User: The target is a septum formation family protein from Nonomuraea. Where does this 69-residue minibinder sit on it?

Target: MIRPSVVAACLLDPLTACTSDSAPPSAAAPASVSASVLPSPTAVSELPAGAERYDVSELRPGDCIDPIPETYEVTVVPCAEPHMAEFATTYVLPDGPYPGADMRRLAENGCLPRMRIKDGKRDAVALLGIGPTAAGWPLNRTMYCLAISVDGEKTTGRVVK

Starting binder: NISINKDLIMILAFKEPIPGEIDPKTGGPAYPVTYKLFYWDFKKDEDVELTFDSLDDVLAEQKRVKAAR

Computed backbone of the complex, before any changes:
């Protein structure tokens, strides 16, 4: 799945644009319309409307996430919908031995200064850090810094700038 | 520099593969998650670290901690 980021990124590959001219709009349109026209609960059984699946490495600041991920695959939802978390930033931990007990200090000192939280929202935010494990160390040194509600509830709207 | 952020409630999640265990959803390696909750207990005036094997359990404790403040 390609993220709906700034479309200007497509400008770097004119060769792809040439092959995309072969897109079959007439053939795809009937199938597309029939799948999306019905407000049926069976239309998209796995994902809510507007939700998309991404690898955790593809997240951008301000992406709203529901549920909190238990794998490396994340469901991004519109921020106007109820959600559990918001992606803020990443932090690459220092090279060296696996931190172990020091992971807490590194996450706190690394994530908090890097997380851009809207003015007046910081007191409502708790930190959820998704950290590297000893088994993946040192090939994986990335901490993923997420904002969650301090009261553990779903919220709407954005807290990340 | 040893400033303790006593207001911070923090959860760290660690995704560790268990050798030989298969995720039935994906057919690949299982990545169970361990959660650690960190907060300051203002009544006991002490730093707390708790470990959970369940997202629901760590979130429930976070709610209790916030409500107690």
């Amino acid at each position: 799945m390609i993220r709906p980021s700034v479309v200007a990124a497509c400008l770097l590959d004119p060769l792809t644009a040439c092959t995309s001219d072969s897109a079959p709009p007439s053939a795809a349109a009937p199938a597309s319309v029939s799948a999306s026209v019905l407000p049926s609960p069976t239309a998209v059984s796995e994902l809510p409307a507007g939700a998309e699946r991404y690898d955790v490495s593809e997240l951008r600041p301000g992406d709203c996430i529901d549920p909190i991920p238990e794998t490396y695959e994340v469901t991004v939802v519109p921020c106007a919908e109820p959600h559990m978390a918001e992606f803020a930033t990443t932090y690459v931990l220092p090279d060296g031995p696996y931190p172990g007990a020091d992971m807490r200090r590194l996450a706190e000192n690394g994530c908090l200064p890097r997380m851009r939280i809207k003015d007046g929202k910081r007191d409502a935010v708790a930190l959820l850090g998704i950290g590297p494990t000893a088994a993946g160390w040192p090939l994986n040194r990335t901490m993923y810094c997420l904002a969650i509600s301090v009261d553990g509830e779903k919220t709407t709207g954005r807290v990340v700038k | 520099n040893i400033s303790i952020n006593k207001d911070l409630i923090m959860i760290l999640a660690f995704k560790e593969p268990i050798p030989g265990e298969i995720d039935p959803k994906t057919g690949g390696p299982a990545y169970p998650v361990t959660y650690k909750l960190f907060y300051w207990d203002f009544k006991k005036d002490e730093d707390v670290e708790l470990t959970f094997d369940s997202l629901d359990d760590v979130l429930a404790e976070q709610k209790r901690v916030k409500a107690a403040r």

Model: The binder's first strand pairs with the target backbone at L127, G129 and G131. Its side chains reach a target helix carrying M103 and R104 and a loop spanning E70 to Y72, while its own helix lies against target I68 and V150. All structures and binding changes here are computed predictions, not measurements.

User: Does K15L/Q62M/K66E push the binder's affinity up or down?

Model: Up, by prediction, making this variant the current lead. On the first strand, L15 keeps lysine's packing against target E70, T71 and Y72 but loses a hydrogen bond. On the helix, M62 trades hydrogen bonds to the target backbone for contact with I148, and E66 leaves target D151. Extra nonpolar packing may help, though no replacement is isolated.

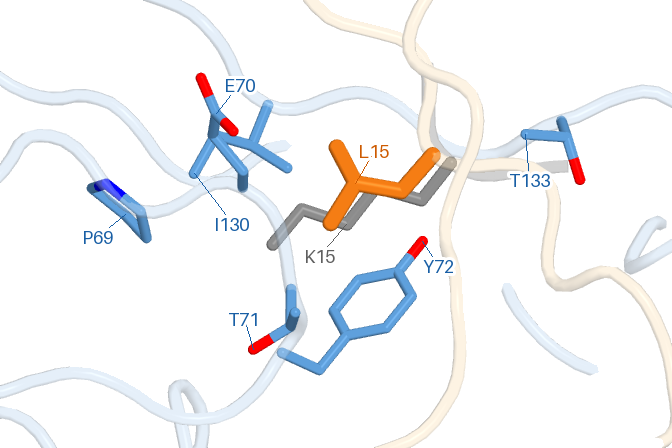
K15L near target E70, T71 and Y72, with the old side chain gray, the new orange and target residues blue. Each close-up shows one of several predicted models, with close polar atoms joined by dashes; a bond that most other predictions lack is treated as absent in the text.

User: Say we add L8Y/F14I/L59E to that lead. Gain, loss or no real change?

Model: A large predicted loss. Loop residue Y8 keeps leucine's partners, first-strand I14 exchanges target G131 for T133, and helix residue E59 moves from target I68 to M84. Losing a ring or putting charge beside nonpolar residues could be responsible.

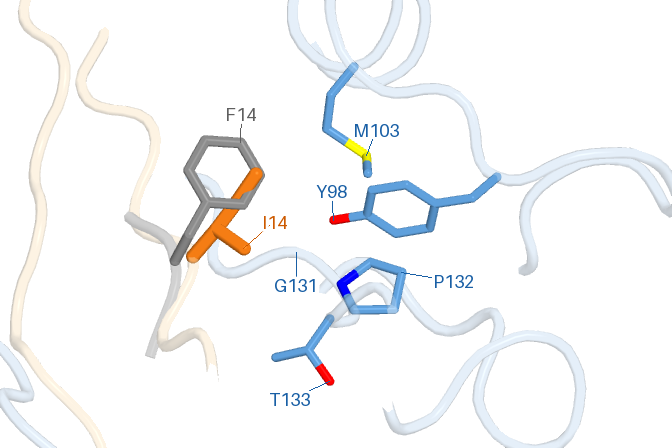
F14I beside target M103, G131 and T133.

User: Gain, loss or no change from E16N/F38Y?

Model: No real change is predicted, so the lead stays. The shorter N16 only grazes target T133, suggesting glutamate's packing there matters little. On the second strand, Y38 rests against target R104 as phenylalanine does.

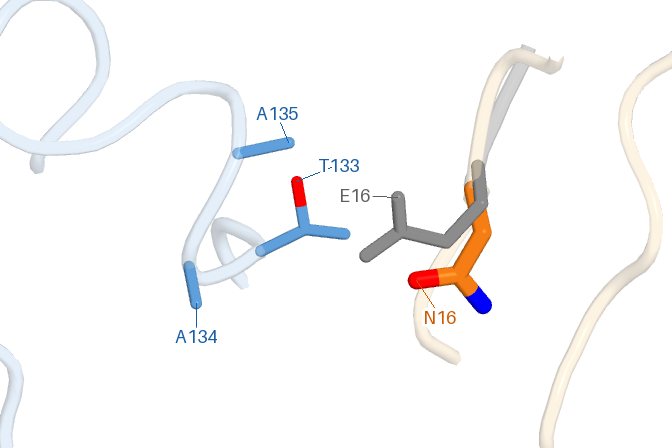
E16N near target T133, A134 and A135.

User: Would S3L/I11V/L12I move affinity up or down?

Model: Neither, in the prediction. V11 preserves the backbone pairing, and I12 holds target M103 and A107 while losing G129 and M143. Similar nonpolar side chains seem acceptable here. Binder loop position 3 has no lasting contact either way.

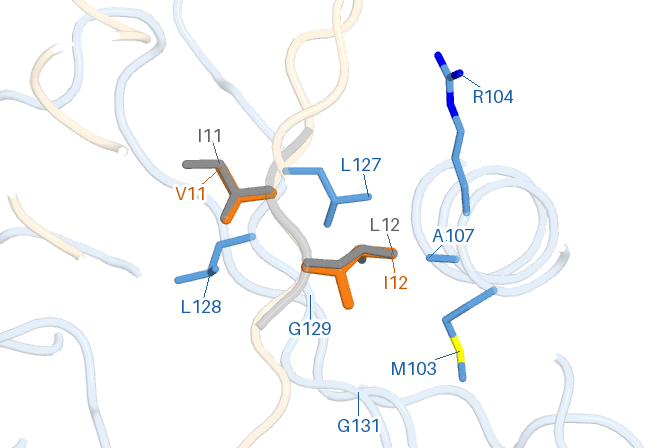
L12I and I11V among target M103, A107, L128 and G129.

User: Suppose we build in F38Y/S54D. Any gain or loss?

Model: Predicted binding stays about level. Either ring at binder position 38 lies against target R104, and loop position 54 remains off the interface.

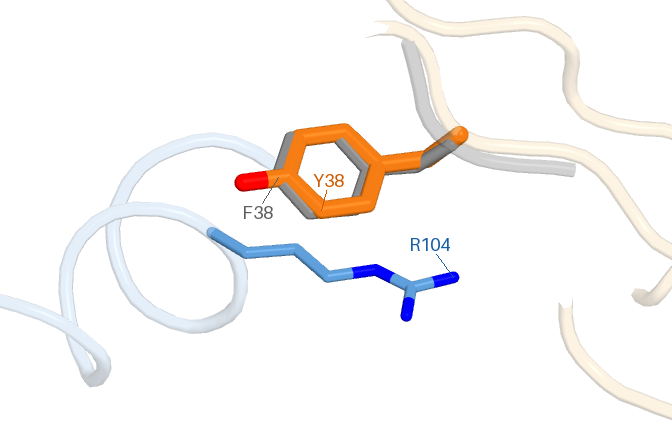
F38Y beside target R104.

User: Gain, loss or no change from P32D/F38Y?

Model: A predicted gain, and this becomes the current lead. Y38 again keeps the contact with target R104, while second-strand position 32 makes no steady contact before or after. The other F38Y variants are neutral, which hints at a role for P32D, but the contacts don't explain it.

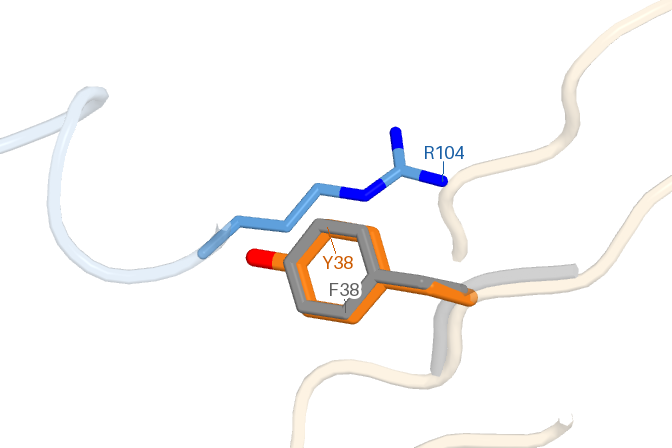
F38Y with target R104.

User: What's your view of Y38E/E66M, up or down?

Model: Neither direction, as modelled. E38 still lies against target R104 and adds a salt bridge, so a ring appears optional there. M66 keeps target V150 but leaves D151, which E66 touches in the current lead.

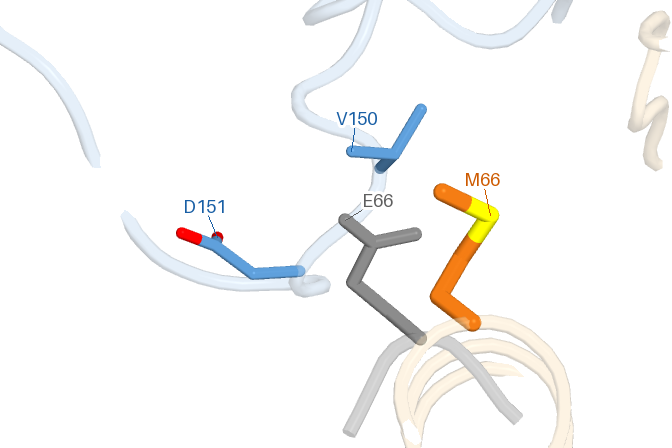
E66M near target V150 and D151.

User: Say we introduce L12R/K25D. What happens to binding?

Model: A large predicted loss, with a shifted pose. L12 nestles among target M103, A107, G129 and M143, whereas arginine merely brushes A126 and L127. That nonpolar pocket probably suits a long, charged side chain poorly, although K25D, in a loop without steady contact, cannot be excluded.

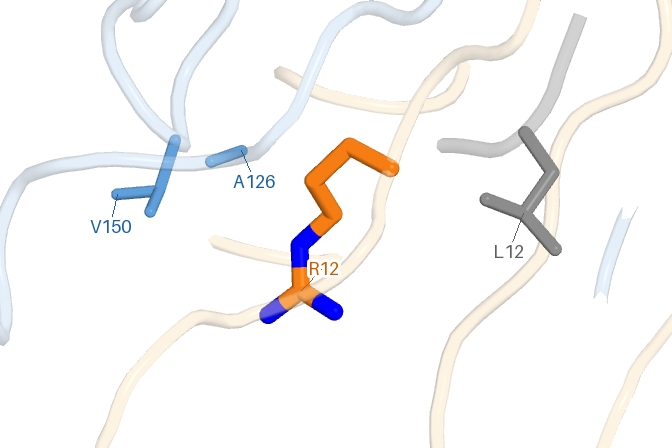
L12R near target A126 and V150, with the old binder laid onto the new pose.

User: Gain, loss or no change from I4D/P24D/M62L?

Model: Essentially no computed change. Both loop positions stay clear of the target. L62 keeps target V150 and swaps I148 for G152, so leucine seems an adequate substitute for methionine.

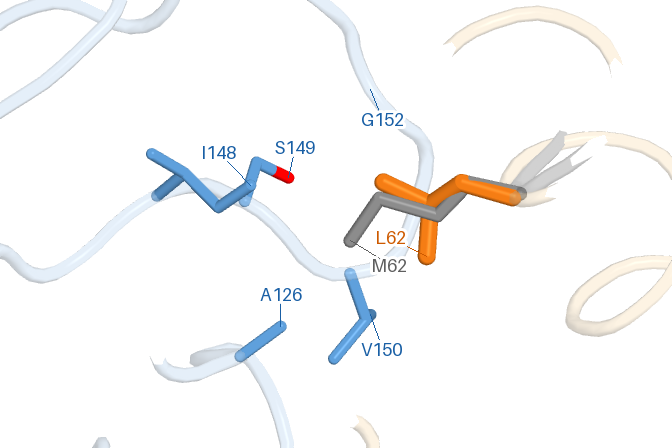
M62L beside target I148, V150 and G152.

User: Does L15E/Y35D/Y38F send affinity up or down?

Model: Far down, by prediction, and the pose shifts. E15 retains only a glancing touch on target Y72, second-strand D35 loses tyrosine's hydrogen bond to target E70, and F38 leaves target R104. Two new negative charges near E70 plausibly repel it. Phenylalanine at 38 is less suspect, since earlier leads carry it.

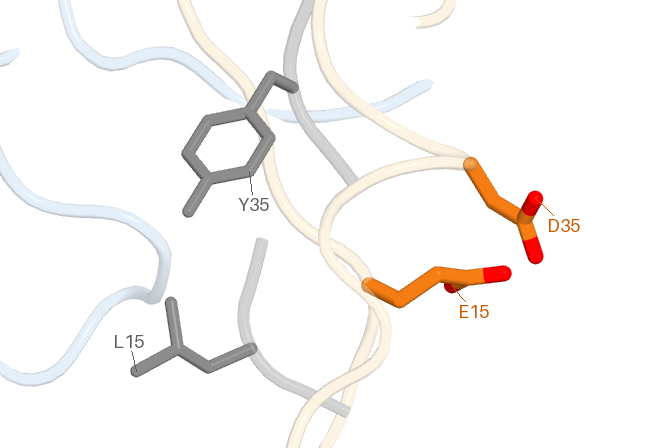
L15E and Y35D, with the old binder laid onto the new pose.

User: Suppose we make L15M/L55V/K63R. Gain, loss or neither?

Model: Neither is predicted. M15 extends leucine's contacts to target P69 and I130. On the helix, V55 keeps target I68 and E70, while R63 preserves the salt bridge to target E153 and adds a hydrogen bond to G152. Additional contacts need not improve a design.

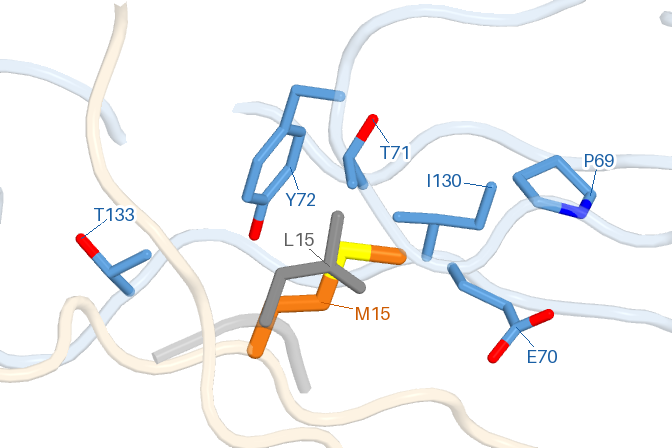
L15M near target P69 to Y72 and I130.

User: Gain, loss or no change from Y31F/L55I/E66Y?

Model: A large computed loss, with the binder shifting. Second-strand F31 loses tyrosine's packing against target T71 and Y72, I55 scarcely reaches target I68, and Y66 keeps only target V150. The Y31 hydroxyl may matter, since positions 55 and 66 tolerate other replacements, but the cause is unresolved.

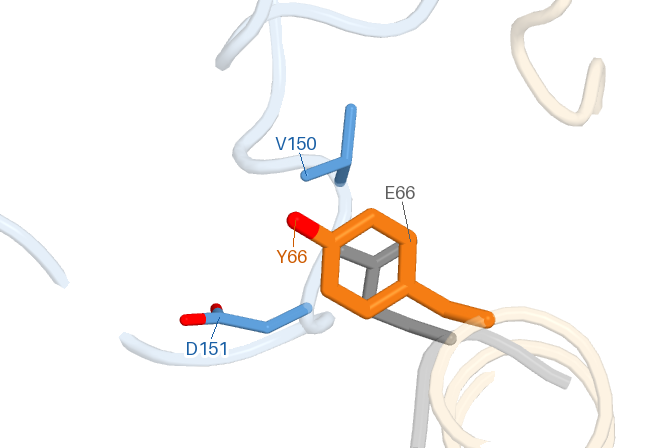
E66Y beside target V150 and D151.

User: Which way does L15V/D23K/K63Q take affinity?

Model: Down, as modelled, in a different pose. V15 meets target T133 instead of the E70 to Y72 loop, K23 loses aspartate's faint touch on target T71, and Q63 gives up the salt bridge to target E153. Shorter reach at 15 or lost charge at 63 could contribute.

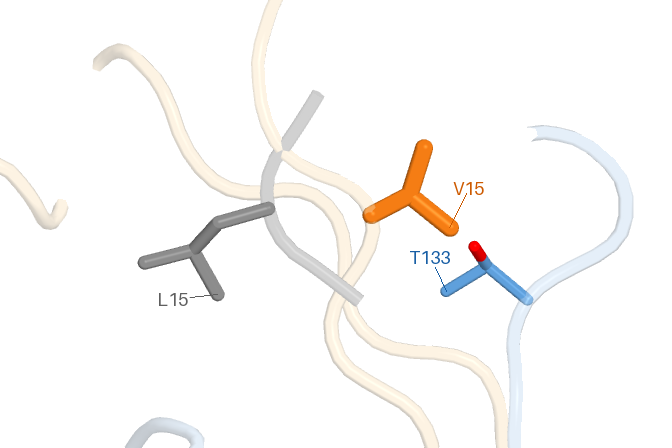
L15V near target T133, with the old binder laid onto the new pose.

User: Say we put in F14Y/L55W/E66K. Any real change?

Model: None is predicted. Y14 holds target M103 but loses G131, W55 keeps target I68 and trades E70 for M84 and I148, and K66 retains glutamate's partners. Binder position 66 appears to accept either charge.

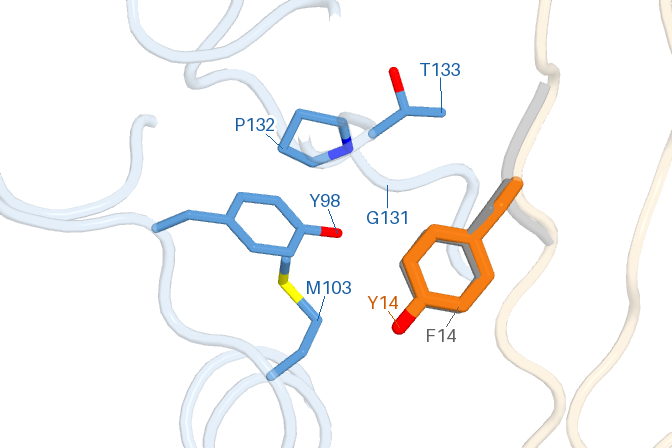
F14Y near target Y98, M103 and G131.

User: Gain, loss or no change from L8V/Y31D/L55W?

Model: A predicted loss. V8 keeps target L112 but loses E108, and D31 keeps target T71 but loses Y72. W55 makes the same contacts as in the preceding neutral variant, so reduced packing at 8 or 31 is the likelier cause.

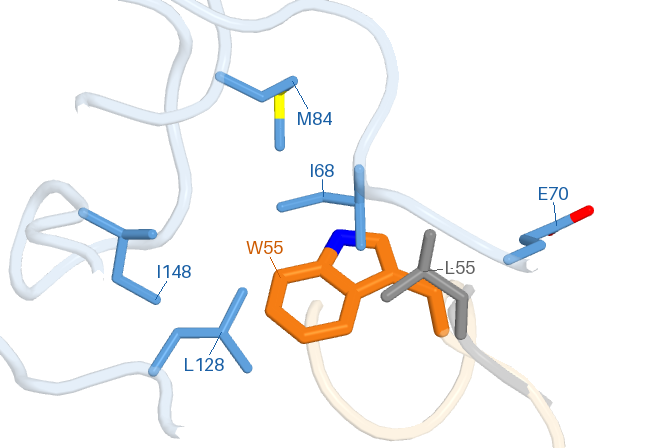
L55W among target I68, M84 and I148.

User: Would A13F/F14W raise or lower affinity?

Model: Lower it, the prediction says. F13 keeps alanine's backbone hydrogen bonds and adds packing against target I68, L128 and I130, while W14 leaves target M103 for T133. Binder L59 and M62 lose target I68 and I148, respectively, so the added bulk may crowd the binder's helix.

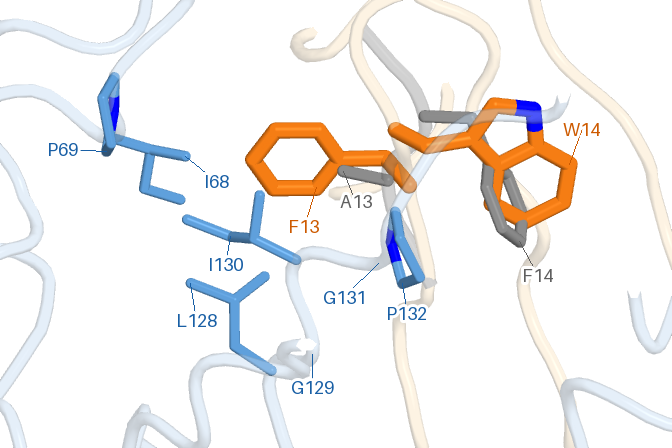
A13F and F14W near target I68, L128, I130 and G131.

User: Which design comes out best overall?

Model: The one carrying K15L/P32D/F38Y/Q62M/K66E, whose predicted binding is far better than the starting binder's.

Final binder: NISINKDLIMILAFLEPIPGEIDPKTGGPAYDVTYKLYYWDFKKDEDVELTFDSLDDVLAEMKRVEAAR

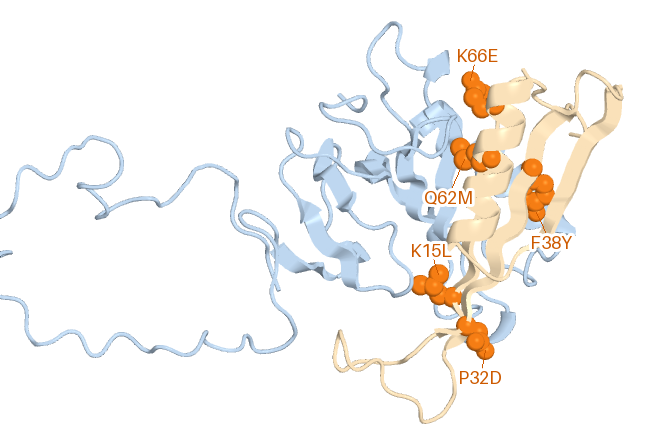
The final complex, with the target pale blue, the binder pale orange and side chains that differ from the start as orange spheres.

User: What does this target want from a binder?

Model: The predictions favor a strand whose I9, I11 and A13 pair with the target backbone from L127 to G131. Along it, they favor leucine or isoleucine at 12 against target M103 and A107, a small residue at 13, phenylalanine or tyrosine at 14, and leucine or methionine at 15 against the target's E70 to Y72 loop.

Around that strand, the favored designs keep binder L8 against target E108 and L112, Y31 against target T71 and Y72, and Y35 near target E70. Target R104 accepts a ring or glutamate at binder position 38. The binder helix does well with nonpolar residues at 55, 59 and 62 and a positive charge at 63 facing target E153. D32 accompanies a predicted gain without a clear structural reason.

The predictions argue against charge at binder positions 12 or 59, acids facing target E70, extra bulk at 13 and 14 together, and replacing Y31. Each of these is an inference, because every variant changes several residues at once.